# Fitting a nanobody to a Nif11 domain-containing protein

How can a binder cover a surface that mixes acidic side chains, exposed backbone, and proline and aromatic rings? Polar groups need partners to replace the water they lose, while rings need close nonpolar contact. This is the problem posed by a site spanning helices and loops of a Nif11 domain-containing protein from Hyphomicrobiales.

Target sequence: MSKHLDSVLTTVNAPYSDQLDDAALAHCLADIDLAKQHPGHVSAFLGEVPLAQQVEFATAHHIAVDDLKAFAAQFSAWSGESYPLTA

Starting nanobody: QVQLQESGGGLVQAGGSLRLSCAASGSGVSKLTMGWYRQAPGKEREFVAGISSRGRTEYADSVKGRFTISRDNDTVYLQMNSLKPEDTAVYYCAASSLFSTLRRGRPDYWGQGTQVTVSS

In silico complex, binder last:
Amino acid sequence: MSKHLDSVLTTVNAPYSDQLDDAALAHCLADIDLAKQHPGHVSAFLGEVPLAQQVEFATAHHIAVDDLKAFAAQFSAWSGESYPLTA
Amino acid sequence: QVQLQESGGGLVQAGGSLRLSCAASGSGVSKLTMGWYRQAPGKEREFVAGISSRGRTEYADSVKGRFTISRDNDTVYLQMNSLKPEDTAVYYCAASSLFSTLRRGRPDYWGQGTQVTVSS
């Protein structure tokens, strides 16, 4: 796991005592119903992790960039938040 | 710019109730996550409650079951029941485009604060 991937988890987990590991976060990015159970972590990923690191994380977990964009749009519609990837 | 106007603070006896309001005005306020922080003298500012633009709520453990956050368009309310002297603080309305930044104490906007004093 690259240092960028460790930085992703640090950012995502910072506000919360319940900590996601990289596999759990990756599952959220592939499953909107699971993401809705961890909305703060997913919001931090999409809103506060730099785009290059989001792409690196997705690539490391075999998530195509177009699938991440589709997920971000879906989560944005549910959360009411705007994310750089959906611009 | 967004402006946050708090109201409803005051003096109340322990065991009593108080309802705080925060009206948001400005561009894009309907999409903001909003919430409340509080700061007692000599203590760090702490998260109390937050509510997303879609109505999802989070609470600090210390207020769960006693406080209820709710939202009507661009106005957010904090119903505070079963008040204790340790709830005495300045309560700050806060707003952010992301729940995560609100939750970690780095919202885009802060209100001026309203004093809540709970006497024993």
């Amino acid at each position: 796991m690259s240092k960028h991937l460790d930085s992703v988890l640090t950012t995502v987990n910072a506000p919360y005592s319940d900590q996601l590991d990289d596999a759990a976060l990756a599952h959220c990015l592939a499953d909107i119903d699971l993401a809705k159970q961890h909305p703060g972590h997913v919001s931090a990923f999409l809103g506060e992790v730099p785009l290059a690191q989001q792409v690196e994380f997705a690539t490391a977990h075999h998530i195509a960039v177009d699938d991440l964009k589709a997920f971000a749009a879906q989560f944005s519609a549910w959360s009411g938040e705007s994310y750089p990837l959906t611009a | 710019q967004v402006q946050l106007q708090e109201s409803g603070g005051g003096l109340v006896q322990a065991g009593g109730s108080l309802r705080l309001s925060c009206a948001a005005s400005g561009s894009g306020v309907s999409k903001l996550t909003m919430g409340w922080y509080r700061q007692a003298p000599g203590k760090e500012r702490e998260f109390v409650a937050g509510i997303s633009s879609r109505g999802r709520t989070e609470y600090a453990d210390s207020v769960k079951g006693r406080f209820t956050i709710s939202r009507d368009n661009d106005t957010v309310y904090l119903q505070m029941n079963s008040l204790k002297p340790e709830d005495t603080a300045v309560y700050y309305c806060a707003a952010s485009s992301l729940f995560s930044t609100l939750r970690r104490g780095r919202p885009d906007y802060w209100g001026q604060g309203t004093q809540v004093t709970v006497s024993s």

Nothing here is measured in an experiment: all structures and effects on binding are computed. Residues are numbered sequentially along each chain, without an antibody numbering scheme.

At the start, the binder's CDR2 loop meets target Pro39 and the stretch from Ala77 to Gly80. Its CDR3 loop reaches target Pro15, Tyr16, the helix carrying Glu48, and the loop carrying Glu81 and Tyr83. Each trial alters the running best, initially the starting design, and only improvements are carried forward.

## Charged side chains around the interface

Rank E58R against the running best: which is predicted to bind more strongly? The running best, by a wide margin. Binder Glu58 in CDR2 only grazes target Tyr16, yet with arginine there the complex has no reliable predicted arrangement. So light a contact does not explain the loss, though reversing the charge near binder Arg56 may contribute.

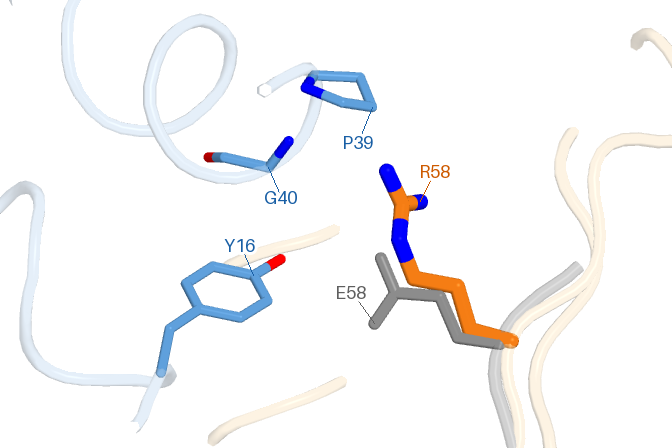
E58R laid onto the earlier design's pose, with the old side chain gray, the new one orange, and target Tyr16, Pro39 and Gly40 blue. Only one of the repeated predictions is pictured each time, with dashes for its possible hydrogen bonds; the text counts only contacts that most of the models share.

Does R56S reduce predicted binding to the target? Yes, sharply. Binder Arg56 in CDR2 rests against target Pro39, whereas the serine variant cannot be placed with confidence. Arginine has a long hydrocarbon stem that can lie against a proline ring, and serine is probably too short to replace it.

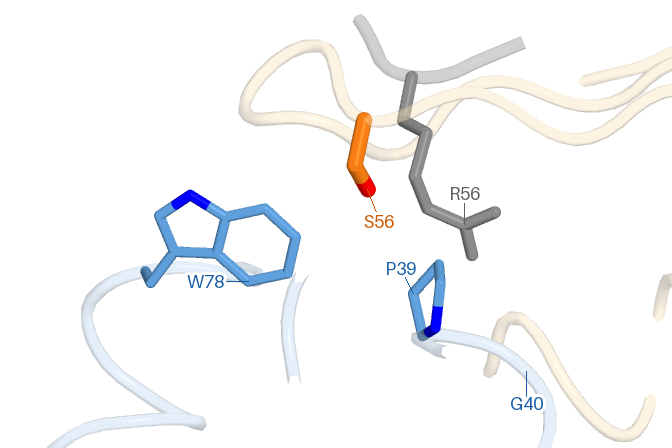
R56S beside target Pro39, Gly40 and Trp78.

Would the R103V variant be expected to bind less well than the running best? Yes, much less well. Binder Arg103 in CDR3 lies against target Pro15 and Tyr16, and with valine no convincing complex emerges. Valine is nonpolar but short and branched, so it plausibly cannot reach across these rings.

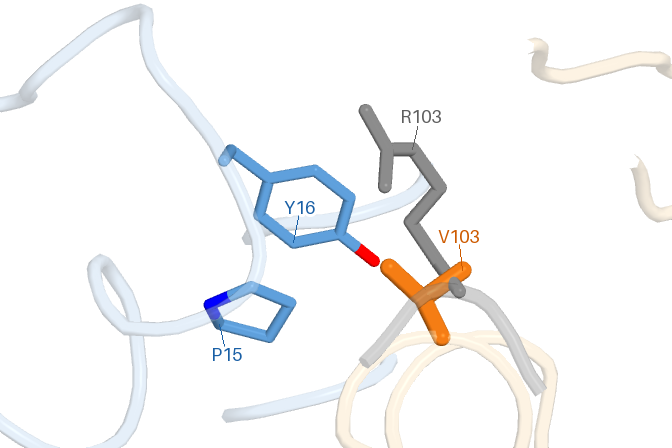
R103V with target Pro15 and Tyr16.

Does the K31S variant, as modelled, bind less well than the running best? Yes, far less well. Binder Lys31 in CDR1 just brushes target Gly80, and the serine variant's placement is uncertain. Losing a positive charge near an acidic site might matter, but the contacts offer no clear explanation.

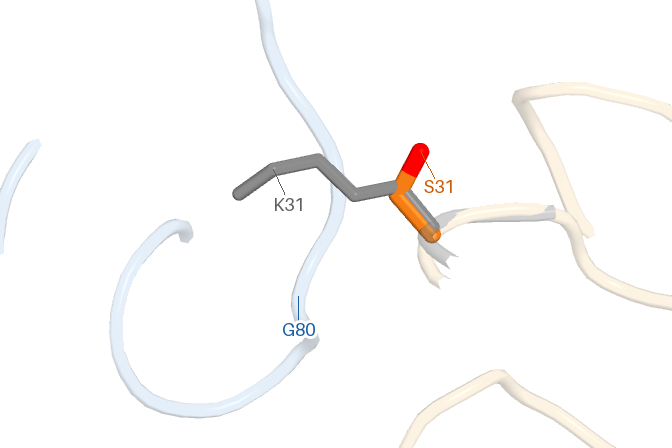
K31S laid onto the earlier design's pose, near target Gly80.

Does S97T reduce the binder's predicted affinity? No, it leaves it about as it is. At this CDR3 position, serine and threonine alike make only marginal contact with target Glu81. The hydroxyl is retained and the added methyl seems to find nothing useful, so the binder keeps Ser97.

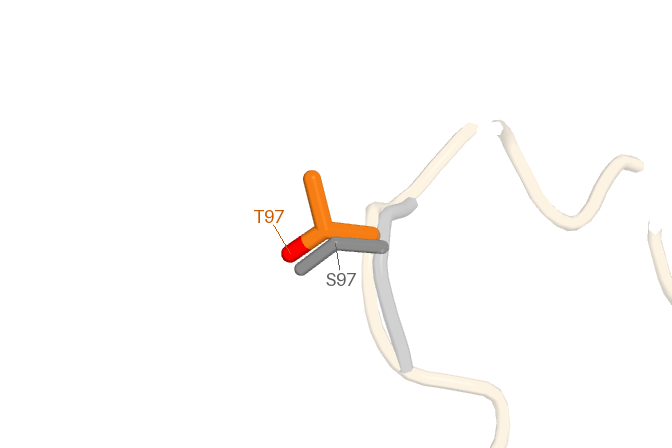
S97T, with no target residue close enough to be drawn.

## The target's proline and aromatic patches

Rank R56M against the running best: which is predicted to bind more strongly? The variant appears stronger, and it becomes the running best. Where binder Arg56 meets only target Pro39, Met56 also nestles against Phe75, Trp78 and Ser79. A flexible, uncharged side chain probably suits this ring-lined patch because it fills the space without burying a charge.

The surroundings adjust too. Binder Thr33 gains a hydrogen bond to target Glu81, and binder Ser52 gains one to the backbone of target Ser79. Binder Arg54 trades its hydrogen bond to the backbone of target Trp78 for packing against that residue, while binder Leu98 and Arg104 lose their packing against target Glu81 and Pro15, respectively.

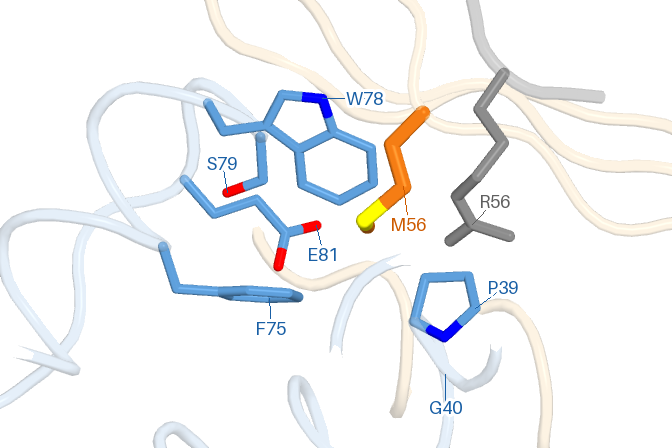
R56M among target Pro39, Phe75, Trp78 and Ser79.

Does R103K reduce predicted binding to the target? Yes, greatly. In the running best, binder Arg103 lies against target Pro15 and Tyr16 and hydrogen-bonds to the Pro15 backbone, and lysine does the same. Elsewhere, binder Glu58 loses a hydrogen bond to target Tyr16 and binder Ser100 loses packing against target Glu48, although binder Arg104 regains target Pro15. Charge alone seems insufficient, and arginine's flat guanidinium group may help keep neighboring contacts aligned.

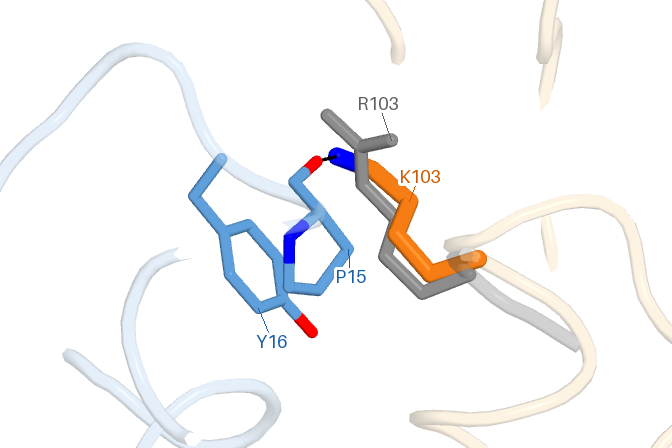
R103K with target Pro15 and Tyr16.

## CDR3 along the Glu48 helix

Would the R104K variant be expected to bind less well than the running best? No, it is predicted to bind better, and the change is carried forward with R56M. Binder Arg104 forms a salt bridge with target Glu48 and a hydrogen bond to the backbone of target Thr11. Lysine keeps both and adds packing against target Ala14, Pro15 and Glu48. Its smaller tip probably fits this space more closely, so the same substitution can have opposite effects at adjacent positions.

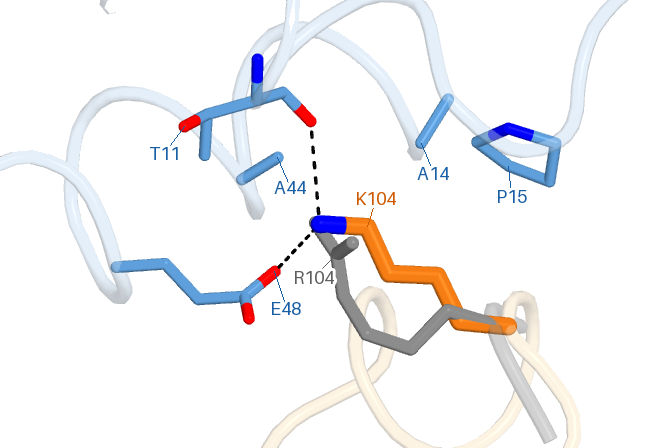
R104K among target Thr11, Ala14, Pro15 and Glu48.

Does the T101N variant, as modelled, bind less well than the running best? Yes, much less well. Binder Thr101 sits against target Glu48, which asparagine scarcely contacts, and binder Lys104 also loses its hydrogen bond to the backbone of target Thr11. Threonine's compact branch may supply packing that steadies this part of CDR3.

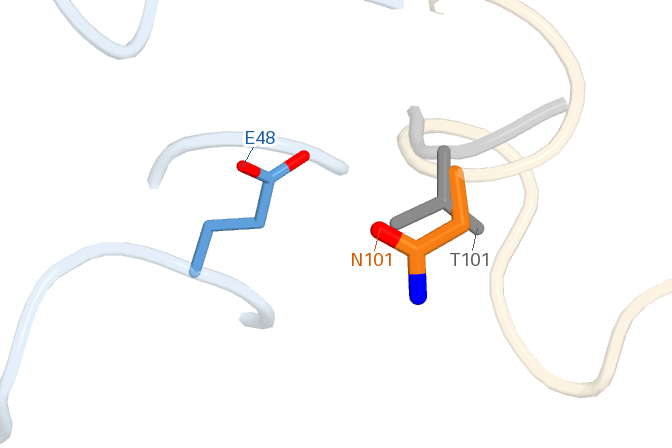
T101N beside target Glu48.

Does L98I reduce the binder's predicted affinity? Yes, it lowers it. Both side chains contact target Gly47 and Tyr83, but in the variant binder Glu58 no longer packs against target Pro39. The local contacts do not explain the result, though branching closer to the backbone could shift how the binder sits.

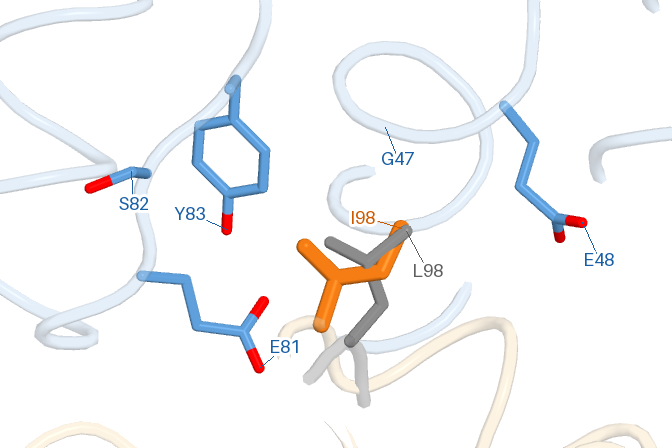
L98I near target Gly47, Glu81 and Tyr83.

## CDR2 at the end of a target helix

Rank R54Y against the running best: which is predicted to bind more strongly? The running best, by far. Binder Arg54 lies along target Ser79 and Gly80, with a hydrogen bond between its own backbone and that of Ser79. The tyrosine variant yields no dependable binding geometry. Tyrosine could in principle make the same backbone bond, which points to side-chain shape or lost charge as the cause.

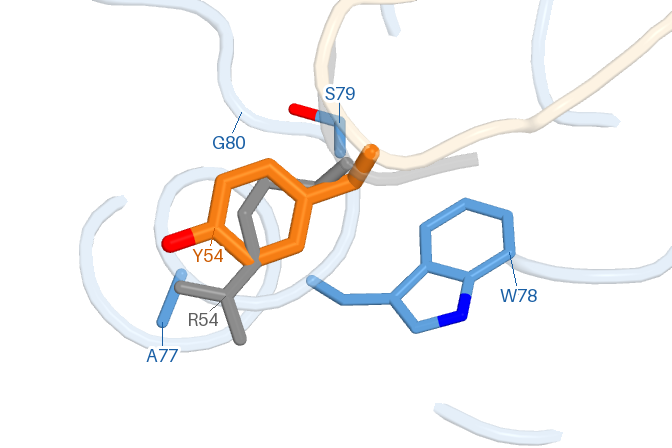
R54Y beside target Ala77, Trp78, Ser79 and Gly80.

Does R54W reduce predicted binding to the target? Yes, severely. The fit of binder Arg54 against target Ser79 and Gly80 again gives way to an uncertain complex. A helix's C-terminal end exposes carbonyl oxygens, which may favor a flexible, positive side chain over either rigid aromatic one.

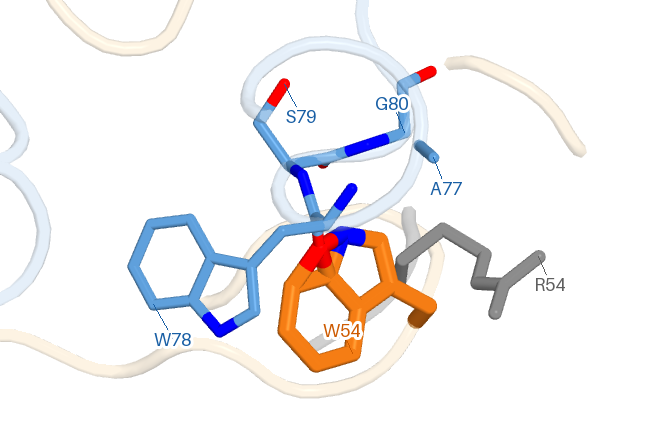
R54W beside target Ala77, Trp78, Ser79 and Gly80.

## The rings around Tyr16 and Trp78

Would the R103E variant be expected to bind less well than the running best? Yes, far less well. Binder Arg103 covers target Pro15 and Tyr16, while the glutamate variant has no well-defined placement. Glutamate is shorter and brings negative charge toward an acidic site. Together with valine and lysine, it suggests that this position needs arginine's particular combination of reach, shape and charge.

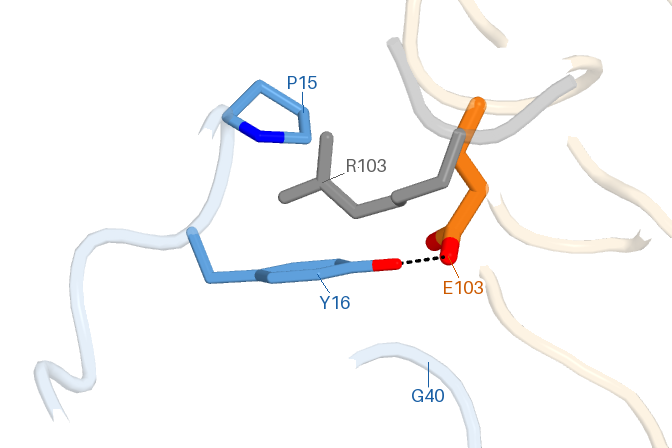
R103E with target Pro15, Tyr16 and Gly40.

Does the M56S variant, as modelled, bind less well than the running best? Yes, by a large margin. Binder Met56 fits against target Pro39, Phe75, Trp78 and Ser79, and with serine the binder cannot be reliably positioned. Serine fares poorly whether it replaces arginine or methionine, which suggests that filling this patch matters and that removing the charge is not enough.

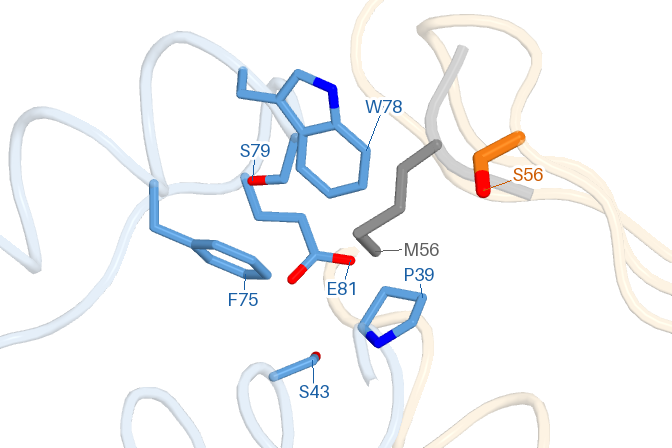
M56S among target Pro39, Phe75, Trp78 and Ser79.

## Small polar side chains across the interface

Does T33D reduce the binder's predicted affinity? Yes, steeply. Binder Thr33 in CDR1 hydrogen-bonds to target Glu81, and no trustworthy complex is found with aspartate. The likely reason is that a hydroxyl can donate a hydrogen bond to a carboxylate, whereas another carboxylate repels it.

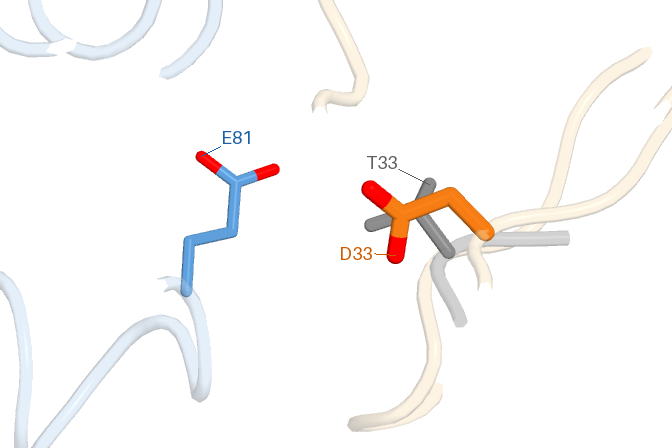
T33D beside target Glu81.

Rank S53R against the running best: which is predicted to bind more strongly? The running best is. Binder Ser53 in CDR2 hydrogen-bonds to the backbone of target Gly80, while arginine merely leans against that residue. Glycine offers little surface, so the packing probably fails to repay the lost bond.

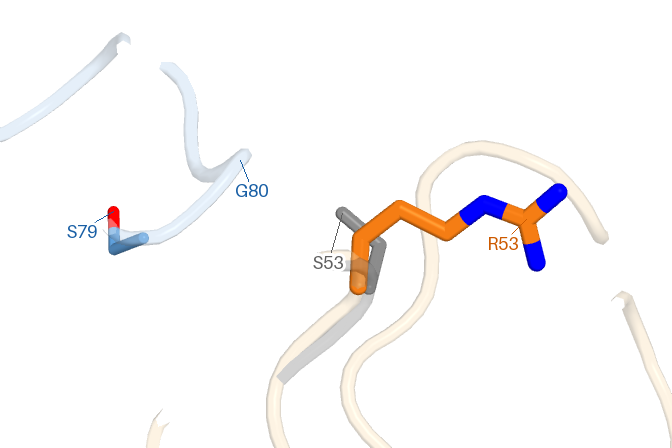
S53R near target Ser79 and Gly80.

Does S52Y reduce predicted binding to the target? Yes, it does. Binder Ser52 in CDR2 hydrogen-bonds to the backbone of target Ser79. Tyrosine instead bonds to the backbone of target Pro39 and Gly40 and presses against Pro39, Ser79 and Glu81. Meanwhile, binder Arg54 loses its backbone bond to target Ser79, and binder Met56 and Glu58 lose packing against target Phe75 and Pro39, respectively. The large ring seems to make its contacts at its neighbors' expense.

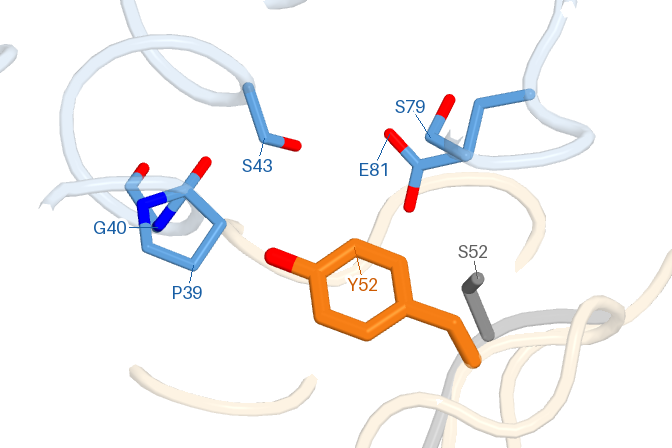
S52Y among target Pro39, Gly40, Ser79 and Glu81.

Would the S100N variant be expected to bind less well than the running best? Yes, much less well. Binder Ser100 in CDR3 tucks against target Ser43 and Ala44, hydrogen-bonds to target Glu48, and bonds to Ser43 through its own backbone. With asparagine, the arrangement of the complex is unresolved. The larger amide probably cannot match the hydroxyl's geometry so close to the helix.

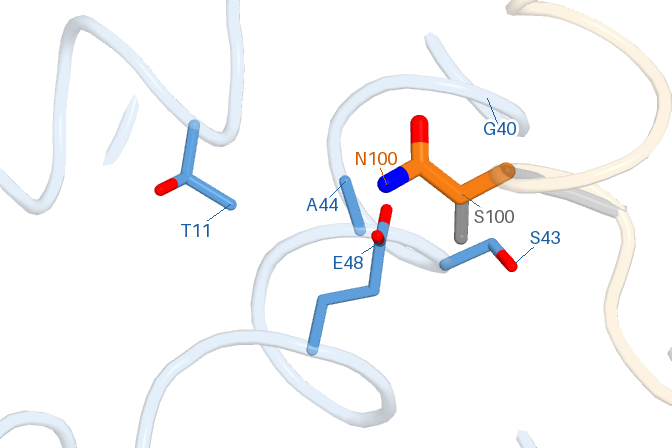
S100N laid onto the earlier design's pose, near target Ser43, Ala44 and Glu48.

## The whole interface

The best design overall carries R56M and R104K. It is predicted to bind far better than the start, with moderate confidence in the modelled interface.

Final sequence: QVQLQESGGGLVQAGGSLRLSCAASGSGVSKLTMGWYRQAPGKEREFVAGISSRGMTEYADSVKGRFTISRDNDTVYLQMNSLKPEDTAVYYCAASSLFSTLRKGRPDYWGQGTQVTVSS

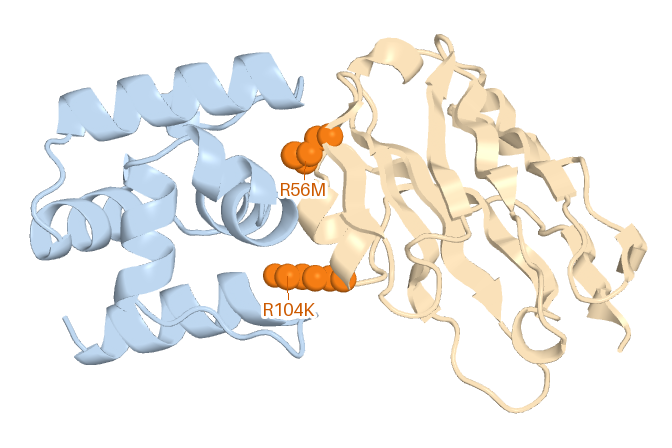
The whole final complex, with the target pale blue, the binder pale orange, and the side chains changed by R56M and R104K as orange spheres.

The predictions favor a long, flexible, nonpolar side chain at binder position 56, where methionine meets target Pro39, Phe75 and Trp78. They also distinguish between positive side chains: lysine at 104 for target Glu48 and its surroundings, but arginine at 103 for target Pro15 and Tyr16. At 54, beside target Ser79 and Gly80, they prefer arginine to either aromatic tried.

Around these positions they favor small hydroxyl-bearing residues, with binder Thr33 facing target Glu81, binder Ser52 and Ser53 bonding to target backbone, and binder Ser100 and Thr101 meeting target Glu48. Binder Lys31, Glu58 and Leu98 are also worth keeping, though each is compared with only one alternative. In the final model, Glu58 hydrogen-bonds to target Tyr16 and the backbone of target Gly40.

The predictions argue against enlarging the serines at 52, 53 and 100, cutting position 56 back to serine, placing an acid opposite target Glu81, or reversing the charge at 58 or 103. Even a conservative change needs to be judged at its own position, together with what it does to neighboring contacts.